Engineer: The target is a DUF1653 domain-containing protein from a Candidatus Saccharibacteria bacterium: MNENPSYVECRERLFRAGRAVPVGSVWRHYKGSLYLIEGINLDSTAFEPRIGYRPTEQRGVSFSRLMSEWFEVIPLESGRSVPRYIPADKPYSS

The starting binder is a nanobody, numbered sequentially along its chain: QVQLQESGGGLVQAGGSLRLSCAASGSITDDNRMGWYRQAPGKQREFVAISYRGAAFYAGSVKGRFTISRDNAKNTVYLQMNSLEPEDTAVYYCNVFLGRDLYWGQGTQVTVSA

A model of the two together, with the target as the first chain:
Amino acid sequence: MNENPSYVECRERLFRAGRAVPVGSVWRHYKGSLYLIEGINLDSTAFEPRIGYRPTEQRGVSFSRLMSEWFEVIPLESGRSVPRYIPADKPYSS
Amino acid sequence: QVQLQESGGGLVQAGGSLRLSCAASGSITDDNRMGWYRQAPGKQREFVAISYRGAAFYAGSVKGRFTISRDNAKNTVYLQMNSLEPEDTAVYYCNVFLGRDLYWGQGTQVTVSA
């Protein structure tokens, strides 16, 4: 599929992304850092959702990551795999 | 402890379809993220699809061809795979994030021949 999605479809993609990763929510990276979700955009090449976020304690910076990468799992040295990010109310098992 | 059992893998020709199922041994709600990941030989396990909080998300390479769905009453997640391509060949794993842990199934092989 190589055609650009309609604006209706773009809005639907953003809505679905926001249900899973709400703007204003706080997420914990698997290394322990906390991040605030500042916005969700569509990547203008592939029209995939991207998460805009910053460290909770660092204003003035903003990062972007594809939704698909947001939900990746990371292999640890112990052999376990953990989510890259989880909502802050669900800490990782140590 | 949750156990997951995938089923539905197999050998299929390019352009064909398969439906994967993953049954969990515990009670599952929409707040428990369930997903499908895949791993081809020599590659890292990669994201395919998740169902979470009433929404579904897909890797770009499978969007439009794969559909994740779930039946919480049966504690089961499904992956409908259409228009399969040889690049989809991999072991497909389901997972669930429950409590503080991510639980994985053993995987089911999907092989797509040209």
């Amino acid at each position: 599929m190589n055609e650009n999605p309609s604006y209706v479809e773009c809005r639907e993609r953003l809505f679905r992304a926001g249900r899973a990763v709400p703007v204003g929510s706080v997420w914990r990276h698997y290394k322990g850092s906390l991040y605030l979700i500042e916005g969700i955009n569509l990547d203008s090449t592939a029209f995939e959702p991207r998460i805009g976020y910053r460290p909770t304690e660092q204003r003035g910076v903003s990062f972007s990551r594809l939704m698909s990468e947001w939900f990746e799992v990371i292999p640890l040295e112990s052999g376990r795999s953990v989510p890259r990010y989880i909502p802050a109310d669900k800490p990782y098992s140590s | 402890q949750v156990q997951l059992q995938e089923s539905g893998g197999g050998l299929v020709q390019a352009g064909g379809s398969l439906r994967l199922s993953c049954a969990a041994s515990g009670s599952i709600t929409d707040d428990n993220r369930m997903g499908w990941y895949r791993q081809a030989p020599g590659k890292q396990r990669e994201f395919v699809a998740i169902s979470y909080r009433g929404a579904a998300f897909y890797a770009g390479s499978v969007k439009g061809r794969f559909t994740i769905s779930r039946d919480n009453a049966k504690n089961t997640v499904y992956l409908q795979m259409n228009s399969l391509e040889p690049e989809d060949t991999a072991v497909y794993y389901c997972n669930v994030f429950l409590g503080r842990d991510l639980y994985w199934g053993q995987g089911t092989q999907v092989t797509v021949s040209a």

How does it sit?

Analyst: All structures here are computed models, so the binding outcomes are predictions rather than measurements. The binder's CDR2 loop lies against target helix residues R16, A20, M67 and F71. CDR3 covers target strand residues around P83, while CDR1 and the framework also reach target F71.

Engineer: The first trial is A55E in CDR2, where alanine touches target R16. Can it be regarded as beneficial for engagement?

Analyst: Yes, the predicted benefit is large, and the change is kept. Glutamate touches target R16 and R19, forming a salt bridge with R19. Its negative charge probably suits these arginines.

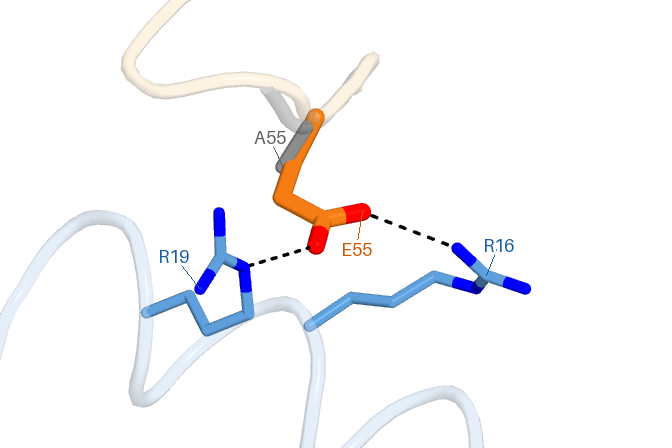
A55E beside target R16 and R19, with the old side chain gray, the new orange and target residues blue. Here and below, any dashes link polar atoms that lie close in one sampled model; the text goes by what most predictions agree on, which may be fewer bonds.

Engineer: F57V shrinks a CDR2 residue resting on target R16, A17, A20 and M67. Would it be a stronger or weaker candidate than the best design so far?

Analyst: Far weaker, the prediction suggests. Valine meets target M67, S68 and F71, apparently too short to span across to the R16 helix.

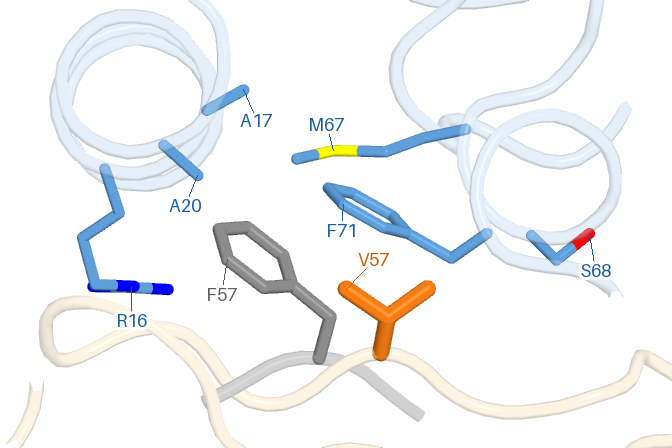
F57V with target R16, A20, M67 and F71.

Engineer: In CDR3, leucine touches target V82 and P83. Does L102E improve recognition?

Analyst: No, predicted recognition worsens sharply. Glutamate retains only target P83, and added framework contacts do not compensate. A charge may be unwelcome on this nonpolar patch.

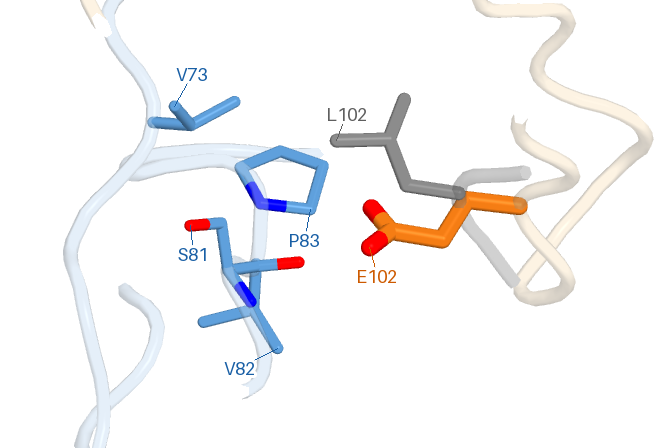
L102E with target V82 and P83.

Engineer: F57S removes the ring lying between target A20 and M67. Is that beneficial?

Analyst: No, it is predicted to be highly detrimental. No reliable binding arrangement emerges, perhaps because small, polar serine cannot replace the ring's packing.

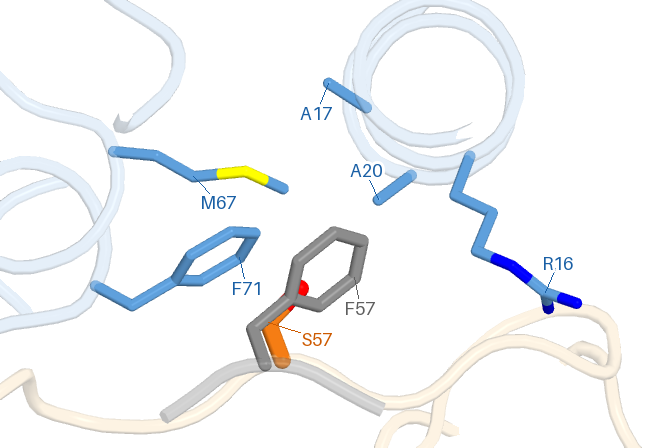
F57S with target R16, A20 and M67.

Engineer: R33S replaces a CDR1 arginine touching target F71, while F57M replaces that same ring. Is this pair stronger or weaker?

Analyst: Much weaker, by prediction. The binder's placement is uncertain, and the effects of the two changes cannot be separated.

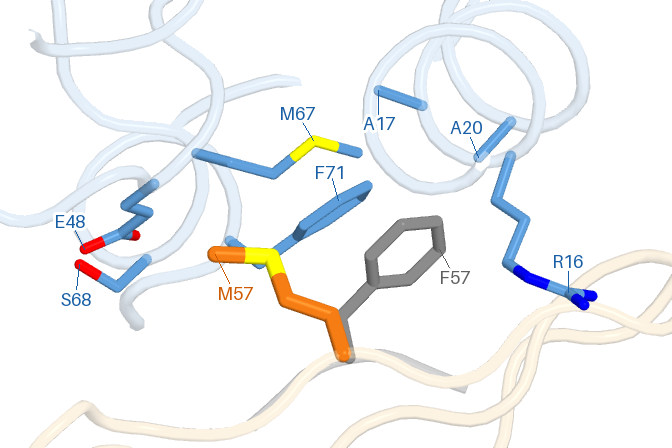
F57M, laid onto the earlier design's pose, with target R16, A20 and M67.

Engineer: Y52R replaces a CDR2 tyrosine contacting target A20, W27 and F71. Does recognition improve?

Analyst: No, it is expected to worsen greatly, and the model finds no dependable pose. Charged arginine plausibly suits this largely aromatic patch poorly.

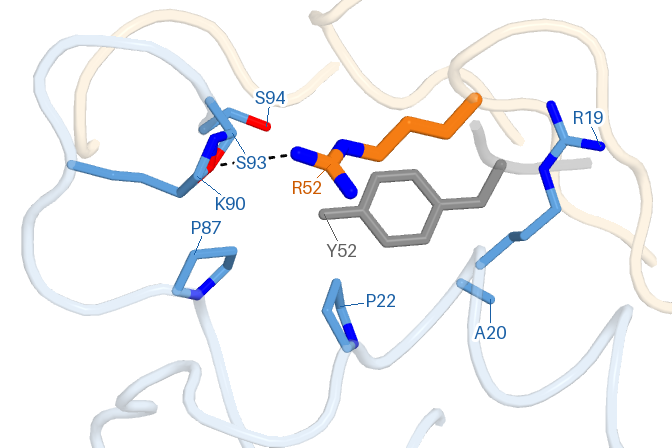
Y52R with target R19, A20 and P22.

Engineer: Binder R53, next along CDR2, touches target A20 and hydrogen-bonds with R19 and the A20 backbone. Can R53F be considered beneficial?

Analyst: No, the predicted harm is large, with no trustworthy placement. Losing a side chain that donates hydrogen bonds may be responsible.

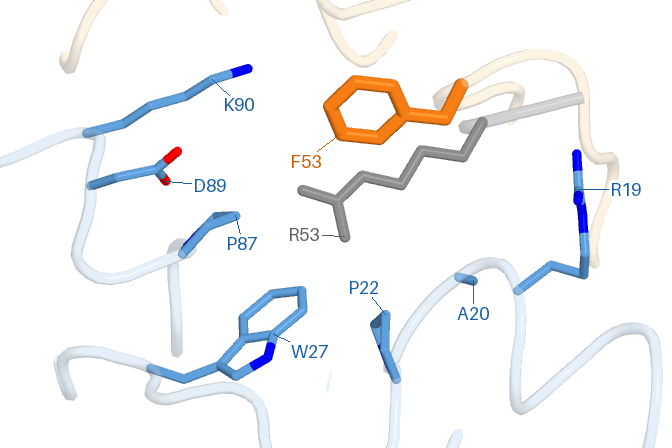
R53F with target R19, A20 and W27.

Engineer: F57L and L102M alter the residues on the target's A20 and P83 patches, respectively. Would this candidate be stronger or weaker?

Analyst: Far weaker in the model. Methionine preserves the contacts with target V82 and P83, while leucine trades target A17 for F71. Binder Y52 and R53 also lose contacts, suggesting a disturbed CDR2, though neither change is isolated.

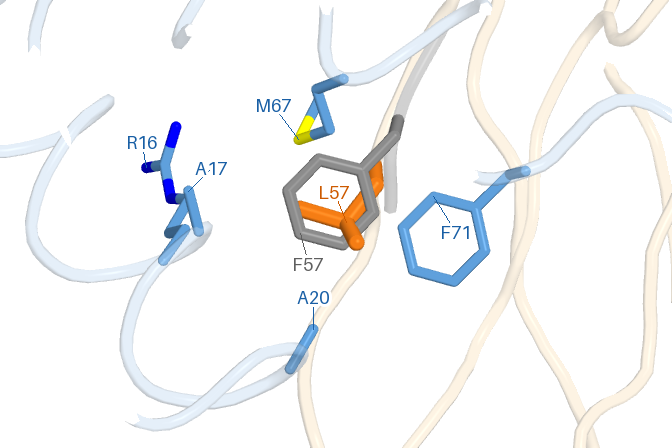
F57L with target A17, A20, M67 and F71.

Engineer: E55D shortens the salt-bridge partner of target R19, and F57Y adds a hydroxyl to the ring on target M67. Do they improve recognition?

Analyst: No, computed recognition falls steeply. Without a credible pose, contacts cannot explain why.

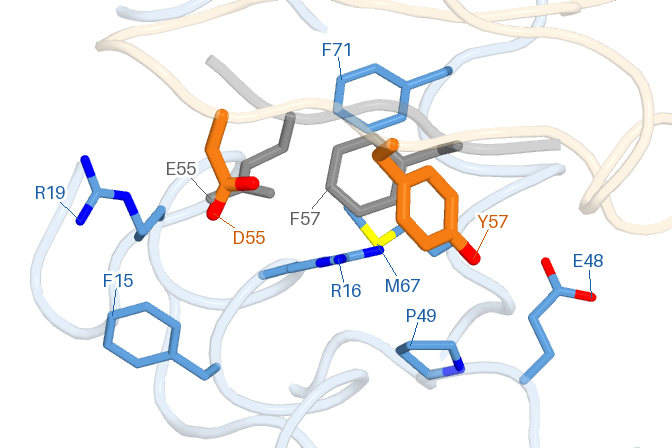
E55D and F57Y with target R16, R19 and M67.

Engineer: R33A trims the arginine lying against target F71. Does engagement benefit?

Analyst: No, the change is predicted to be detrimental. Alanine makes no lasting target contact, so lost packing is a possible cause, although binder F47 now reaches target F71.

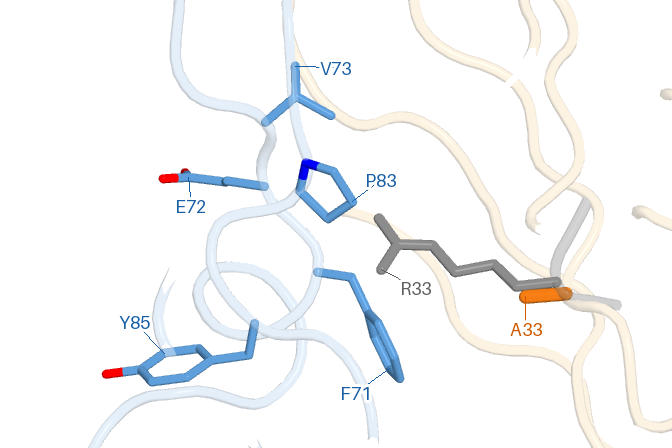
R33A with target F71 and P83.

Engineer: D30S changes a CDR1 residue with no steady contact, and L102N replaces the leucine on target V82 and P83. Stronger or weaker?

Analyst: Stronger, the model suggests, and both join A55E in the best design so far. Serine stays clear of the target, while asparagine touches target P83 and hydrogen-bonds to the S81 backbone. The framework gains contacts with target E72, V73 and P75. A neutral amide may suit this strand better than glutamate, but neither change earns the credit alone.

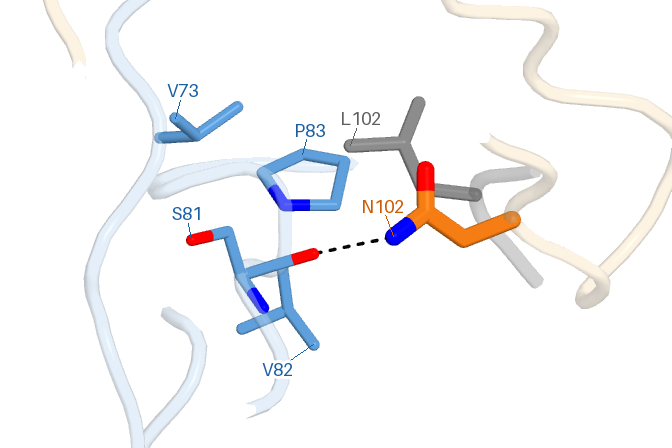
L102N with target S81, V82 and P83.

Engineer: In CDR2, isoleucine leans on target F71. Does I50M confer improved recognition?

Analyst: No, predicted recognition is far worse. Methionine still meets target F71, but binder R33 and R53 lose hydrogen bonds, and binder Y52 leaves target W27. Branched isoleucine may hold its neighbours in place better.

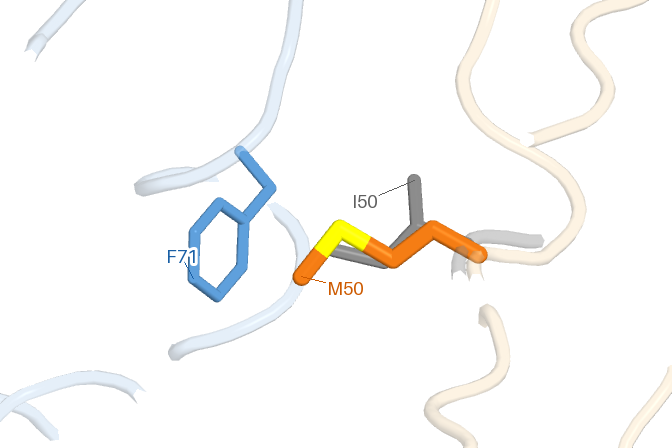
I50M with target F71.

Engineer: F97V removes a CDR3 ring touching target P83 and I86. Can that be regarded as beneficial?

Analyst: Yes, it is predicted to help and is carried forward. Valine keeps target P83, and binder R100 takes up target I86, though binder N102 loses its hydrogen bond. A smaller residue may let the loop settle, but the contacts give no clear explanation.

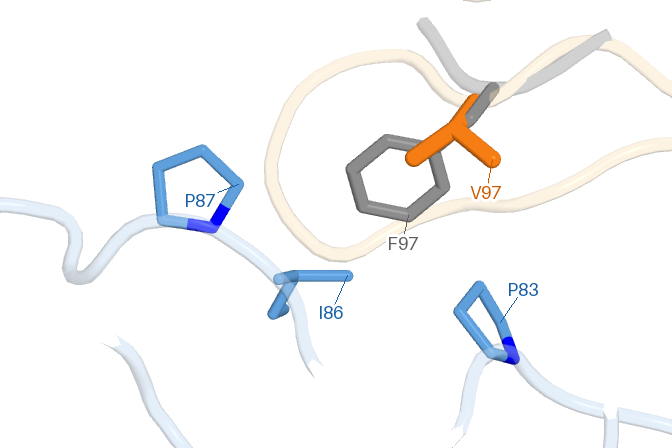
F97V with target P83, I86 and P87.

Engineer: I50Y puts a ring where isoleucine meets target F71. Would that variant be stronger or weaker?

Analyst: Much weaker, as modelled. Tyrosine touches target F71, but binder Y37 loses its hydrogen bond to that residue's backbone, and framework packing thins. The extra bulk probably crowds the interface.

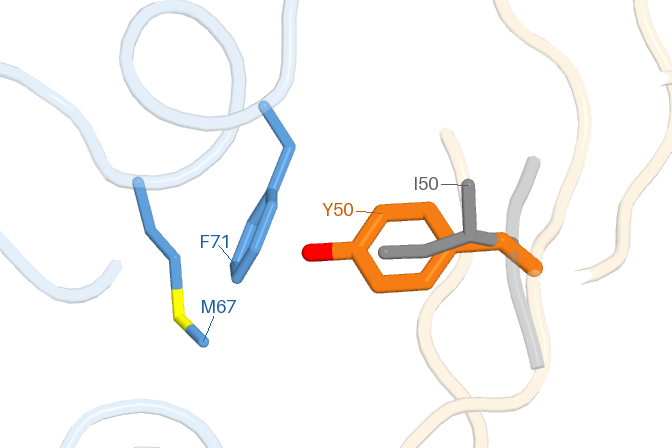
I50Y with target M67 and F71.

Engineer: Binder F57 now touches target F71 as well as R16, A17, A20 and M67. Does F57R improve recognition?

Analyst: No, predicted recognition drops greatly, leaving the pose unresolved. A positive charge is likely a poor match for nonpolar surface beside target R16.

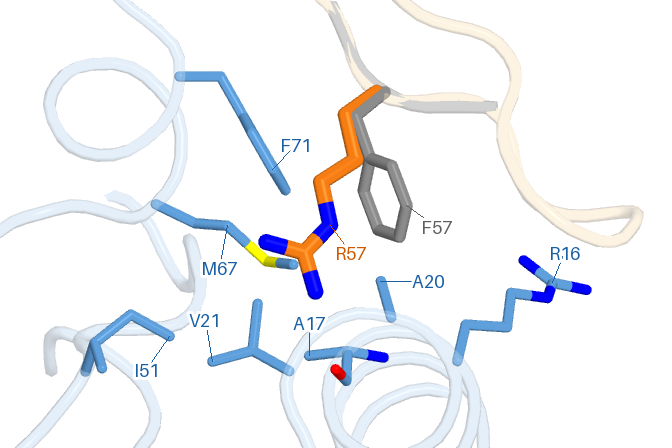
F57R, laid onto the earlier design's pose, with target R16, A20 and M67.

Engineer: R33P puts proline in place of the arginine on target F71. Is it beneficial for engagement?

Analyst: No, it is predicted to be about neutral, so arginine stays. Proline touches target P87 as neighbouring contacts rearrange. That substitute contact, which alanine lacks, may offset the losses.

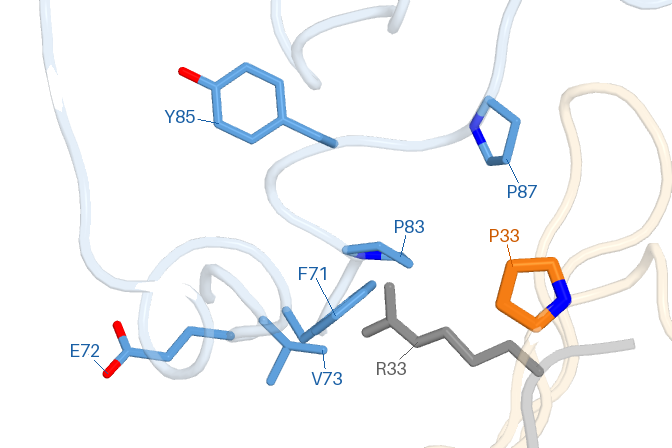
R33P with target F71, P83 and P87.

Engineer: F57N swaps the ring spanning target R16 and M67 for an amide. A stronger or weaker candidate?

Analyst: Far weaker, by prediction. Asparagine touches both and hydrogen-bonds to the target R16 backbone, but loses A17, A20 and F71. The bond apparently cannot repay the lost packing.

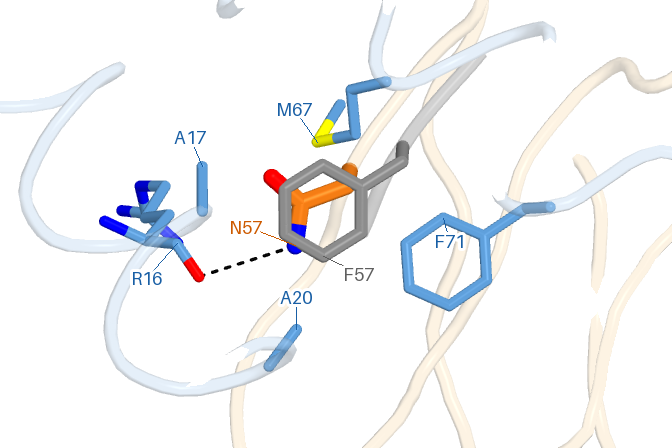
F57N with target R16, A20 and M67.

Engineer: Does F57Y by itself, keeping a ring where phenylalanine meets those target helices, improve recognition?

Analyst: No, modelled recognition worsens. Tyrosine hydrogen-bonds to target E48 but keeps only M67 among the former partners. Accommodating the hydroxyl may displace the ring.

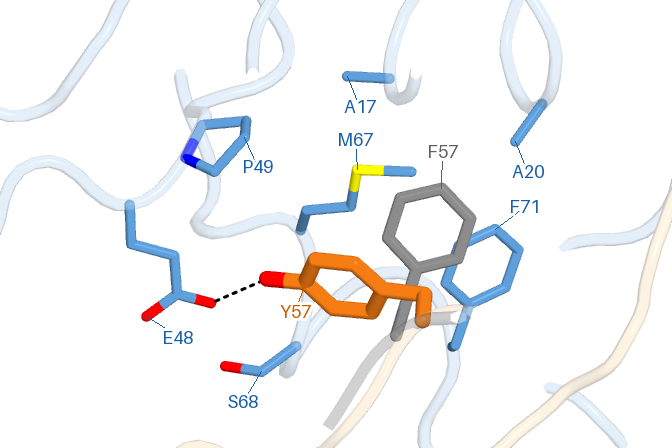
F57Y with target A20, E48 and M67.

Engineer: F57P replaces that helix-bridging ring, and Y58F alters a CDR2 neighbour that just grazes target S68. Can the pair be considered beneficial?

Analyst: No, it is expected to be very detrimental. Proline retains only target M67 and F71, binder F58 has no stable contact, and binder R100 loses a salt bridge with target D89. Losing the ring is a plausible cause, though this trial does not isolate it.

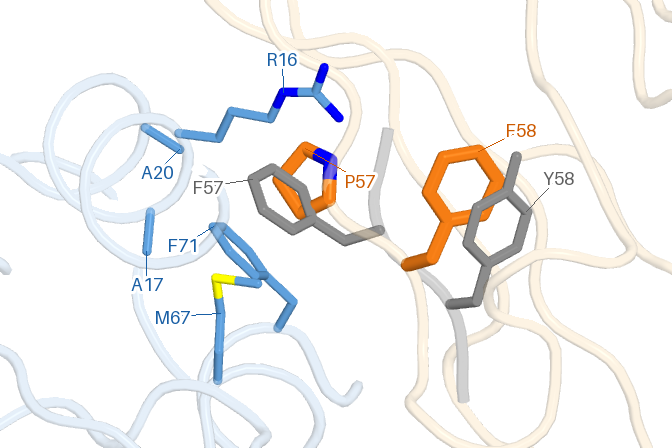
F57P and Y58F with target R16, M67 and F71.

Engineer: Which design is best overall?

Analyst: The one carrying D30S, A55E, F97V and L102N. It is predicted to bind far better than the start, with a confidently modelled interface: QVQLQESGGGLVQAGGSLRLSCAASGSITSDNRMGWYRQAPGKQREFVAISYRGEAFYAGSVKGRFTISRDNAKNTVYLQMNSLEPEDTAVYYCNVVLGRDNYWGQGTQVTVSA

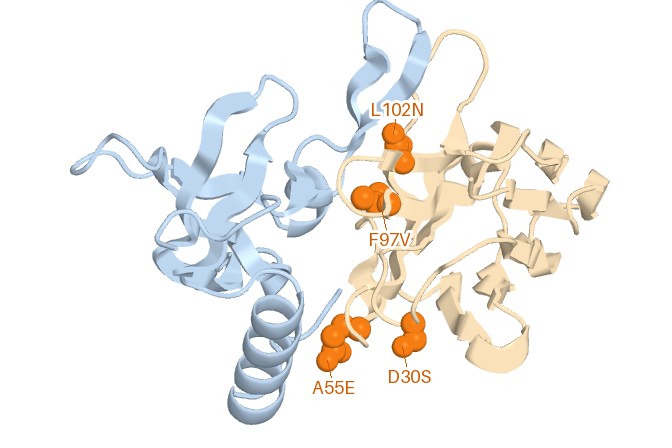
The final complex, with the target pale blue, the binder pale orange and side chains that differ from the start as orange spheres.

Engineer: What does this target want from a binder?

Analyst: The predictions favor a closely fitted CDR2: phenylalanine at 57 across the target helices, isoleucine at 50 and tyrosine at 52 against target F71, arginine at 53 bonding to the target A20 backbone, and glutamate at 55 pairing with target R16 and R19. Binder framework residues Y37, F47 and W104 extend the interface, though no trial varies them.

Near target P83, the predictions favor compact valine at binder position 97 and neutral asparagine at 102, the latter seen only alongside D30S. Binder position 33 accepts arginine or proline better than alanine. They disfavor methionine or tyrosine at 50, arginine at 52, phenylalanine at 53, glutamate at 102 and every replacement tried at 57, even those that add a hydrogen bond.